# An antibody Fv against a SnoaL-like polyketide cyclase

The surface this antibody covers is a patch of helices and loops on a SnoaL-like polyketide cyclase from Actinomycetes. All structures and binding effects here are computed predictions, not measurements.

Target: MTIGEFARAWALAWNSHDSRQVLSLMTDDIVYSDDYAPSVMYGHADVETWLKALWTAFPDLEFEILGAYGPPDGSIGALRWRARATHQGEFAGVPATGRTVDVVGADFHQYRDGRMCQVRGIYDHLTLMRQLDI

Starting design: VH: EVQLLESGGGLVQPGGSLRLSCAASGFDSPLVFESWVRQAPGKGLEWVSAILNFSGKAYYADSVKGRFTISRDNSKNTLYLQMNSLRAEDTAVYYCAKRGLLFQPQYFWGQGTLVTVSS VL: DIVMTQSPDSLAVSLGERATINCKSSQSLLYRKSRVSGLAWYQQKPGQPPKLLIYWASTRASGVPDRFSGSGSGTDFTLTISSLQAEDVAVYYCQQYKFFPLTFGQGTKVEIK

The predicted pose of the binder on its target:
């Protein structure tokens, strides 16, 4: 699977809002870090809890792939994306405001057997805060 | 290690004022939602006030609106509650409770500071 | 404001026995798409600040023993302690966090029988 094919599968999985679809792209021993997670997440159970929290806060969260980069051997990859959403549930202690989110970010991946075994998500933190007015 | 320490409690007469402080240490990530929760002697928990750390928006329970002001000094990593026109029903242990950016409603709590409003 | 009502107000349970605490919300706390509810349970031991036990109605917080479980959805919620231990003597509170202002139940005191 090329990095471009993986990026399309990644976006389809995330945009499905079905944790099973997103987790199917990850190894059982996934190590997932994100600027908004309080700690590094280990394994499918941790990631699933985080996905549910995200989709509770942003039930219409949608990713658009802006670019995908990786070597031909498929060992690592980077996805540049745009995230759009409406704040319709609790986020960071704040109940829903109805404000909209439109931010860009990137995911950095390590792959094993065509699945993510390590993820580092990075996004425009300041823009998000300003958009939510939090 | 995250630690929260409240201070500024004490005995005050009705109509008086106090300023509570909550110093935070051990946080490596931004705090977004910072709040005061109080507990009258022998009673349950009551949310009092919250501040959104980046916007500075503040929220108050109806029982304290117009009398209490929540604020924050980011350079000192300290949360404040200015309490004016104090009443006997404001007698309570006051806790600070703070929440980071994500999604789990995990709050960090201080040990509390006692405010007694009595003639 | 959302009213949170707990029952019973106090509960005496023998060591090793099951304790059950109920909480009702005056409005639904359900997030329809994710199907979680904005409901937490706290434990408060004498002279201590509250400690989070359960969030999203049924998810145990980190470090909380397996004997604590939460259930329910929407307006009706239950905290269960499957085998009461001496260290579980405390007051337990439910709290909603879907709506401002954030509101707590009145508390349920759990004691050894």
């Amino acid at each position: 699977m090329t990095i471009g094919e993986f990026a399309r599968a990644w976006a389809l999985a995330w945009n499905s809002h079905d944790s099973r679809q997103v987790l199917s792209l990850m190894t059982d021993d996934i190590v997932y870090s994100d600027d908004y997670a309080p700690s590094v997440m280990y394994g499918h159970a941790d990631v699933e809890t985080w996905l549910k929290a995200l989709w509770t806060a942003f039930p219409d969260l949608e990713f658009e792939i802006l670019g995908a980069y990786g070597p031909p051997d498929g060992s690592i990859g980077a996805l540049r994306w745009r995230a759009r959403a409406t704040h319709q549930g609790e986020f960071a202690g704040v109940p829903a405001t109805g404000r909209t989110v439109d931010v860009v970010g990137a995911d950095f991946h390590q792959y094993r057997d065509g699945r993510m075994c390590q993820v580092r998500g990075i996004y425009d933190h300041l823009t998000l805060m300003r958009q939510l007015d939090i | 290690e995250v630690q929260l320490l409240e201070s500024g409690g004490g005995l005050v007469q009705p109509g008086g004022s106090l300023r509570l402080s909550c110093a935070a240490s051990g946080f490596d990530s931004p705090l977004v939602f910072e709040s005061w929760v109080r507990q009258a002697p022998g009673k349950g928990l009551e949310w009092v006030s919250a501040i959104l750390n980046f916007s500075g928006k503040a929220y108050y329970a109806d029982s304290v609106k117009g009398r209490f002001t929540i604020s924050r000094d980011n350079s000192k990593n300290t949360l404040y509650l200015q309490m004016n026109s104090l009443r006997a029903e404001d007698t309570a242990v006051y806790y600070c409770a703070k929440r980071g950016l994500l999604f789990q409603p995990q709050y960090f709590w201080g040990q509390g500071t006692l405010v007694t409003v009595s003639s | 404001d959302i009213v949170m009502t707990q029952s019973p107000d106090s509960l005496a349970v023998s060591l090793g026995e099951r304790a059950t605490i109920n909480c009702k919300s005056s409005q639904s706390l359900l997030y329809r798409k994710s199907r979680v509810s904005g409901l937490a349970w706290y434990q408060q031991k004498p002279g201590q600040p509250p400690k989070l036990l359960i969030y999203w109605a049924s998810t145990r917080a980190s470090g909380v023993p397996d004997r604590f479980s939460g259930s329910g959805s929407g307006t009706d919620f239950t905290l269960t302690i499957s085998s009461l231990q001496a260290e579980d003597v405390a007051v337990y509170y439910c709290q909603q966090y879907k709506f401002f202002p954030l509101t707590f139940g009145q508390g349920t005191k759990v004691e050894i029988k």

Numbering is sequential along each chain. Binder residues are labelled heavy-chain or light-chain; all others are the target's. Each variant is compared with the working design, the best so far, which continues unless replaced.

## Variant 1

Q: Is binding preserved with light-chain Y to Q at position 31 and S to A at position 34?

A: No, predicted binding falls sharply. Light-chain Y31 lies against T56 and G89 and hydrogen-bonds to the E90 backbone, while light-chain S34 hydrogen-bonds to T56. Losing the ring and hydroxyls may undo this anchorage, though the variant cannot be placed reliably.

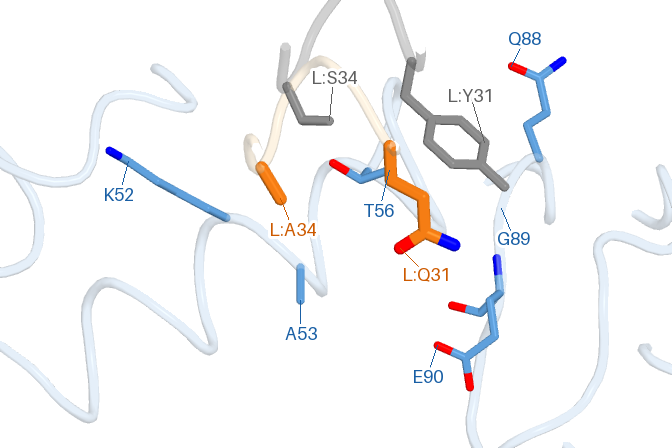
Light-chain Y to Q at position 31 and S to A at 34 near T56, G89 and E90, with old side chains gray, new ones orange and target residues blue. These views use one predicted model apiece and draw its polar contacts as dashes; the text goes by what most predictions agree on, which may be fewer bonds.

## Variant 2

Q: How do heavy-chain F to W at position 33 and light-chain F to L at position 100 affect binding?

A: Predicted strength decreases greatly. The original rings rest on G93 and P95, respectively. Tryptophan may crowd this loop or leucine cover it poorly, but no dependable pose emerges.

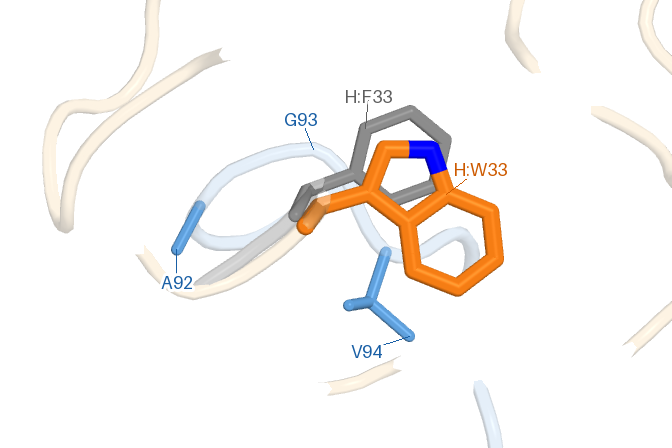
Heavy-chain F to W at position 33, near A92, G93 and V94.

## Variant 3

Q: Do heavy-chain L to M at position 101 and F to S at position 103 tighten the hold?

A: Seemingly not; the modelled grip loosens greatly. In CDR-H3, methionine trades leucine's contacts with Y36 and M129 for P38. Serine gives up the ring's packing against T49 and W50 and only grazes the target, probably leaving hydrophobic surface uncovered.

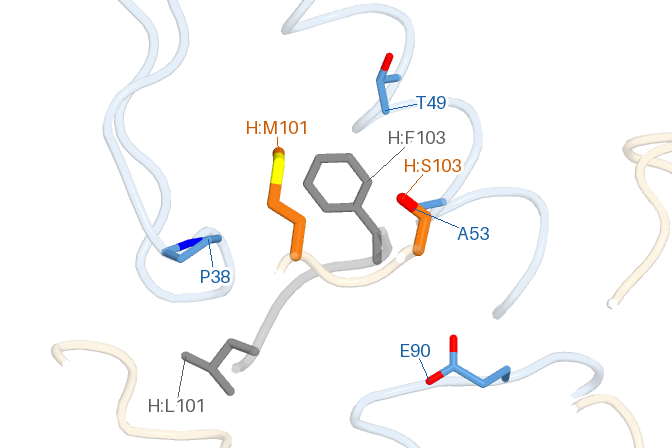
Heavy-chain L to M at position 101 and F to S at 103 near P38, T49 and A53, with the old binder overlaid on the new pose.

## Variant 4

Q: Which binds more strongly, the working design or heavy-chain L to F at position 101 with Y to D at position 107?

A: The working design, by prediction. Phenylalanine meets P38 and F91 instead of Y36 and M129, and aspartate loses tyrosine's faint touch on G93. The salt bridge from heavy-chain R99 to E90 also disappears, which may outweigh the new packing.

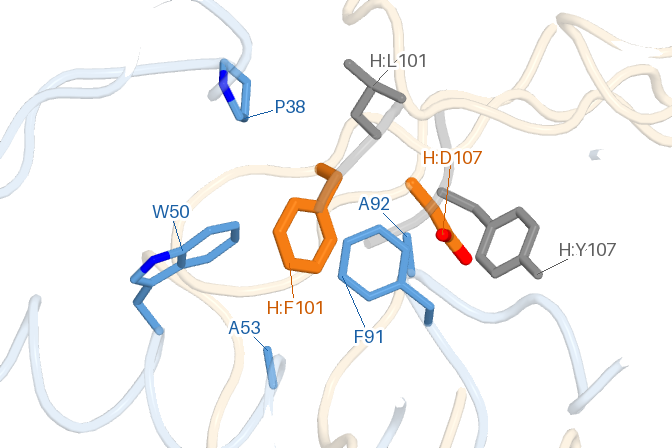
Heavy-chain L to F at position 101 and Y to D at 107 near P38, F91 and A92, with the old binder overlaid on the new pose.

## Variant 5

Q: Is binding preserved with heavy-chain L to I at position 101 and light-chain Y to G at position 55?

A: No, it is predicted to be much reduced, with no trustworthy pose. Isoleucine branches nearer the backbone and may fit Y36 and M129 poorly. The framework tyrosine only brushes T49, but could support neighboring loops.

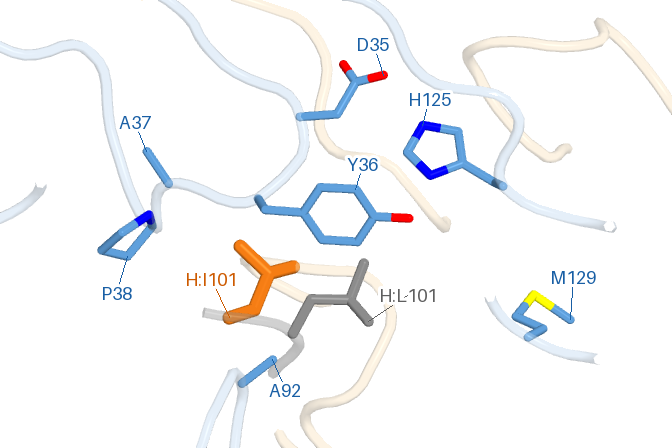
Heavy-chain L to I at position 101, near Y36 and M129.

## Variant 6

Q: How do heavy-chain D to T at position 28 and L to G at position 102 affect binding?

A: Predicted strength increases, and this becomes the working design. Heavy-chain position 28 makes no lasting contact either way. Glycine exchanges leucine's packing on P38 for a backbone-to-backbone hydrogen bond with Y36, perhaps because the loop can approach more closely. Heavy-chain F103 also gains L54 and F91.

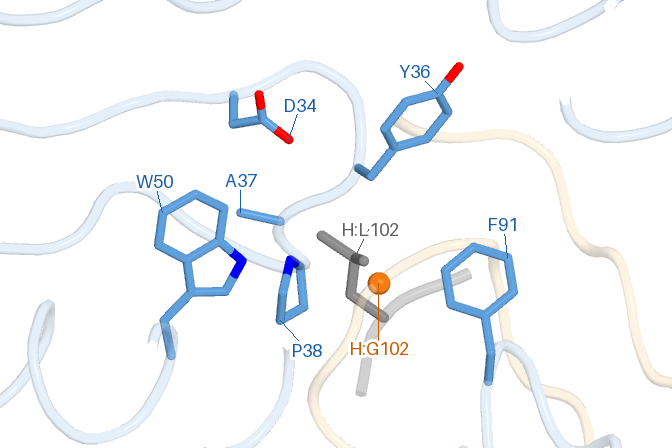
Heavy-chain L to G at position 102, near Y36 and P38.

## Variant 7

Q: Do heavy-chain G to I at position 102 and Y to Q at position 107 tighten the hold?

A: Seemingly not; the computed grip is far looser. Isoleucine touches Y36 but loses the backbone hydrogen bond, glutamine makes no stable contact, and the binder shifts. As with the earlier leucine, bulk at heavy-chain position 102 may obstruct close approach.

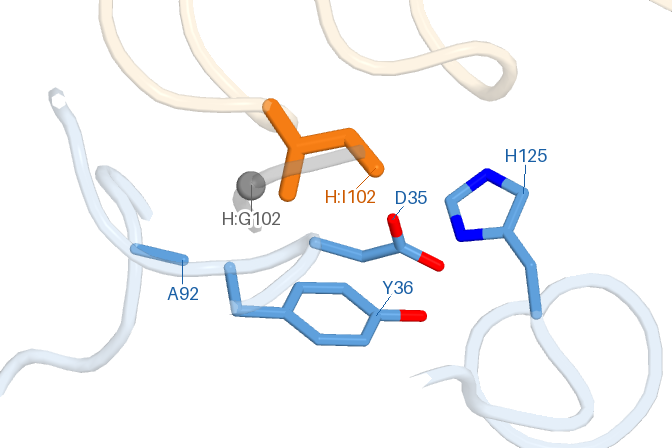
Heavy-chain G to I at position 102 near D35 and Y36, with the old binder overlaid on the new pose.

## Variant 8

Q: Which binds more strongly, the working design or heavy-chain R to Y at position 99 with light-chain Y to W at position 97?

A: The working design, by a wide predicted margin. Both original residues meet E90, arginine through a salt bridge and tyrosine through packing. Removing the charge and enlarging the ring may disrupt this site, though the variant's placement is uncertain.

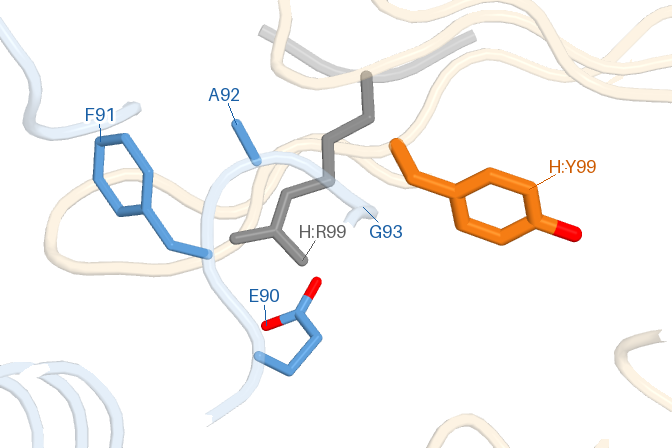
Heavy-chain R to Y at position 99 near E90, A92 and G93, with the variant overlaid on the earlier pose.

## Variant 9

Q: Is binding preserved with heavy-chain S to P at position 55 and light-chain F to M at position 99?

A: No, predicted binding drops steeply, without a reliable pose. The CDR-H2 serine hydrogen-bonds to the backbones of D133 and I134, and proline lacks both its hydroxyl and its backbone NH. That seems the likelier cause, since the phenylalanine only skims P95.

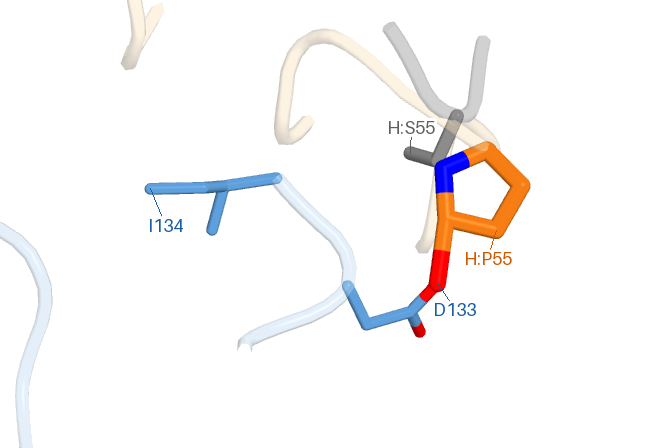
Heavy-chain S to P at position 55, near D133 and I134.

## Variant 10

Q: How do heavy-chain P to R at position 30 and light-chain V to I at position 36 affect binding?

A: Predicted strength increases, and both join the working design. Arginine just reaches D35, where proline has no regular contact. The longer isoleucine keeps T56 and adds K52. Heavy-chain F103 moves from L54 and F91 toward A37, P38 and T49. Either substitution could be responsible.

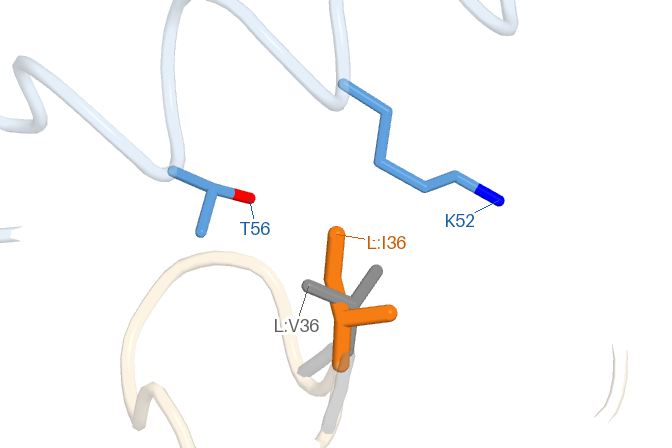
Light-chain V to I at position 36, near K52 and T56.

## Variant 11

Q: Do heavy-chain Q to F at position 104 and light-chain T to D at position 59 tighten the hold?

A: Seemingly not; the predicted grip loosens. The new ring keeps glutamine's P38 contact and adds T49 and W50, while aspartate merely grazes T49. Heavy-chain F103 leaves A37, P38 and T49, suggesting that the adjacent rings compete.

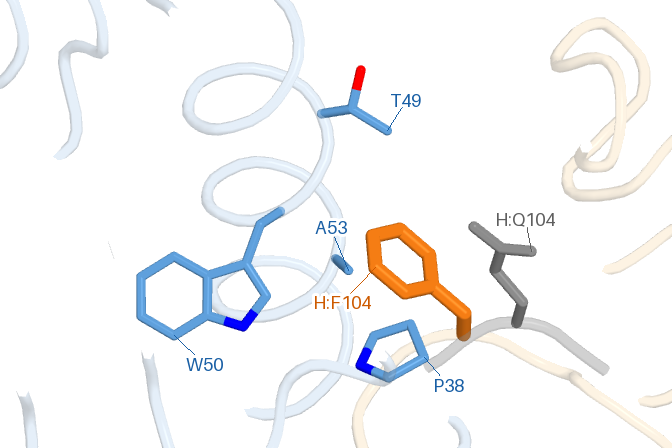
Heavy-chain Q to F at position 104, near P38, T49 and W50.

## Variant 12

Q: Which binds more strongly, the working design or heavy-chain L to W at position 101 with light-chain F to Y at position 100?

A: The working design is predicted to be far stronger. Leucine now nestles among D35, Y36, F91, H125 and M129; tryptophan, probably too large, only brushes P38 and S39. Tyrosine keeps P95 and hydrogen-bonds to the G93 backbone but loses V94.

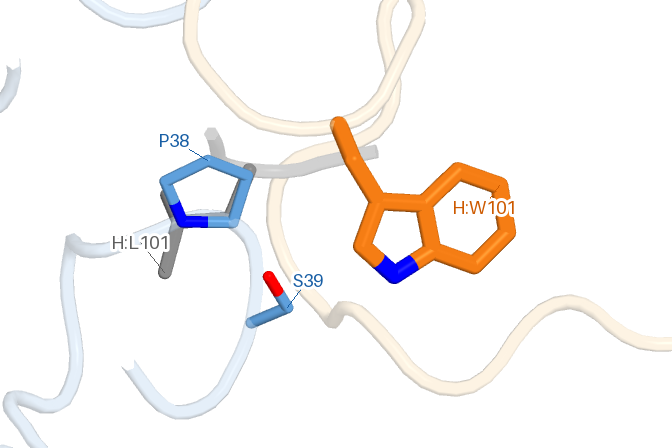
Heavy-chain L to W at position 101 near P38 and S39, with the old binder overlaid on the new pose.

## Variant 13

Q: Is binding preserved with heavy-chain F to V at position 33 and G to Y at position 100?

A: No, predicted binding is reduced. Valine retains the G93 contact. Tyrosine reaches P38, whereas glycine only skims A92. Heavy-chain F103 again leaves A37, P38 and T49, possibly displaced by the added ring.

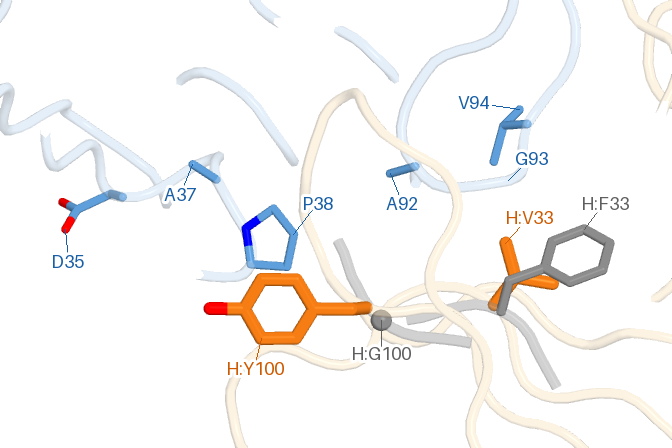
Heavy-chain F to V at position 33 and G to Y at 100, near P38, A92 and G93.

## Variant 14

Q: How do light-chain T to D at position 59 and F to Y at position 100 affect binding?

A: Predicted strength decreases greatly. Neither threonine nor aspartate makes lasting contact, and tyrosine again keeps P95 but loses V94. The binder shifts, and heavy-chain F103 loses Y36, A37 and P38. The added hydroxyl may suit this nonpolar spot poorly, but is never tested alone.

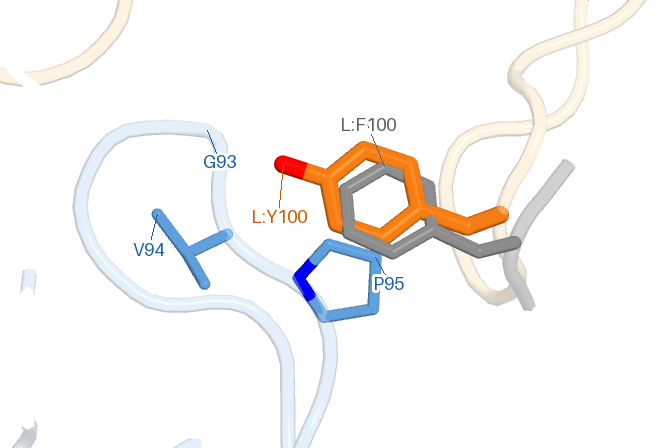
Light-chain F to Y at position 100, near V94 and P95.

## Variant 15

Q: Do heavy-chain L to K at position 52 and light-chain Y to R at position 31 tighten the hold?

A: Seemingly not; the predicted grip is much looser and the pose unresolved. Lysine brings charge where leucine meets hydrophobic V94 and I134, and arginine removes the ring against T56 and G89. Either could be costly.

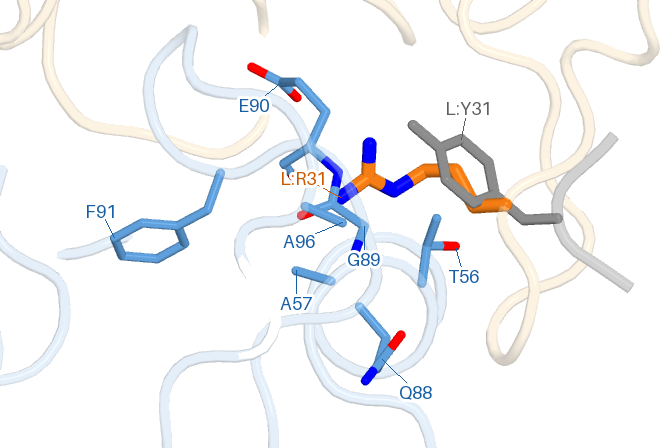
Light-chain Y to R at position 31 near T56, G89 and E90, with the variant overlaid on the earlier pose.

## Variant 16

Q: Which binds more strongly, the working design or heavy-chain F to H at position 33 with L to W at position 52?

A: The working design, in the model. Histidine keeps G93, and tryptophan keeps V94 and I134. However, heavy-chain S55 loses its hydrogen bond and packing with D133, perhaps because tryptophan's bulk nudges CDR-H2.

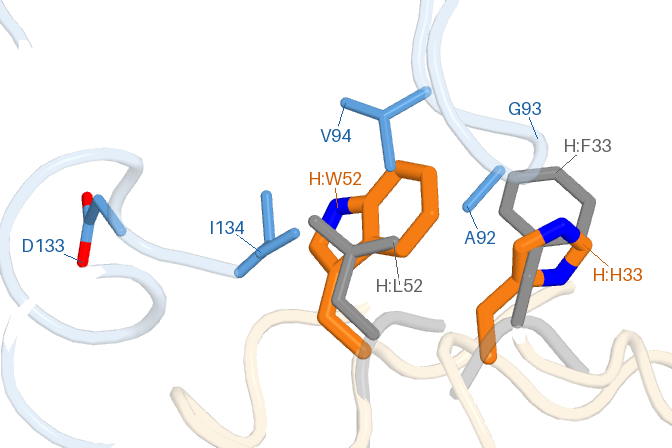
Heavy-chain L to W at position 52 and F to H at 33, near G93, V94, D133 and I134.

## The final design

Variant 10 is the best overall, with a confidently modelled interface and far stronger predicted binding than the start. It carries heavy-chain D to T at position 28, P to R at 30 and L to G at 102, plus light-chain V to I at 36.

Final design: VH: EVQLLESGGGLVQPGGSLRLSCAASGFTSRLVFESWVRQAPGKGLEWVSAILNFSGKAYYADSVKGRFTISRDNSKNTLYLQMNSLRAEDTAVYYCAKRGLGFQPQYFWGQGTLVTVSS VL: DIVMTQSPDSLAVSLGERATINCKSSQSLLYRKSRISGLAWYQQKPGQPPKLLIYWASTRASGVPDRFSGSGSGTDFTLTISSLQAEDVAVYYCQQYKFFPLTFGQGTKVEIK

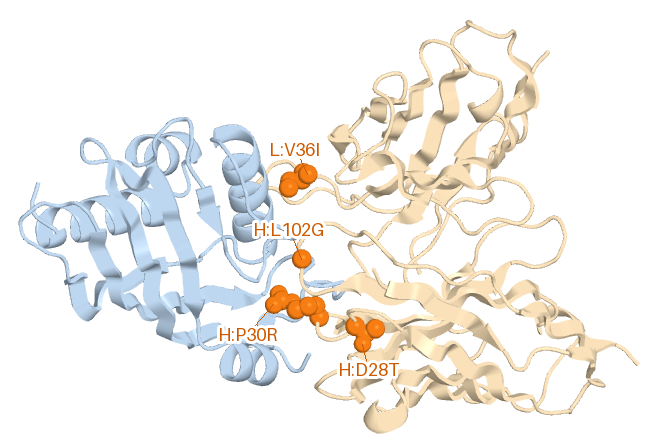
The final complex, with the target pale blue, the binder pale orange and changed side chains as orange spheres.

## What this target wants

Substitutions come in pairs, so single-position preferences are inferences. In the heavy-chain CDR-H3, the predictions favor leucine at 101 against Y36 and M129, glycine at 102, and phenylalanine at 103 against P38 and W50.

Around this core, they favor heavy-chain R99 pairing with E90, and heavy-chain L52, F54, S55 and K57 holding the D133–I134 end through packing, hydrogen bonds and a salt bridge. Light-chain Y31, S34 and I36 supply a ring, a hydroxyl and aliphatic packing around T56, while heavy-chain F33 and light-chain F100 lay nonpolar rings on G93 to P95.

The predictions disfavor extra bulk at heavy-chain positions 100 to 102 and 104, charge against V94 and I134, and loss of the polar anchors.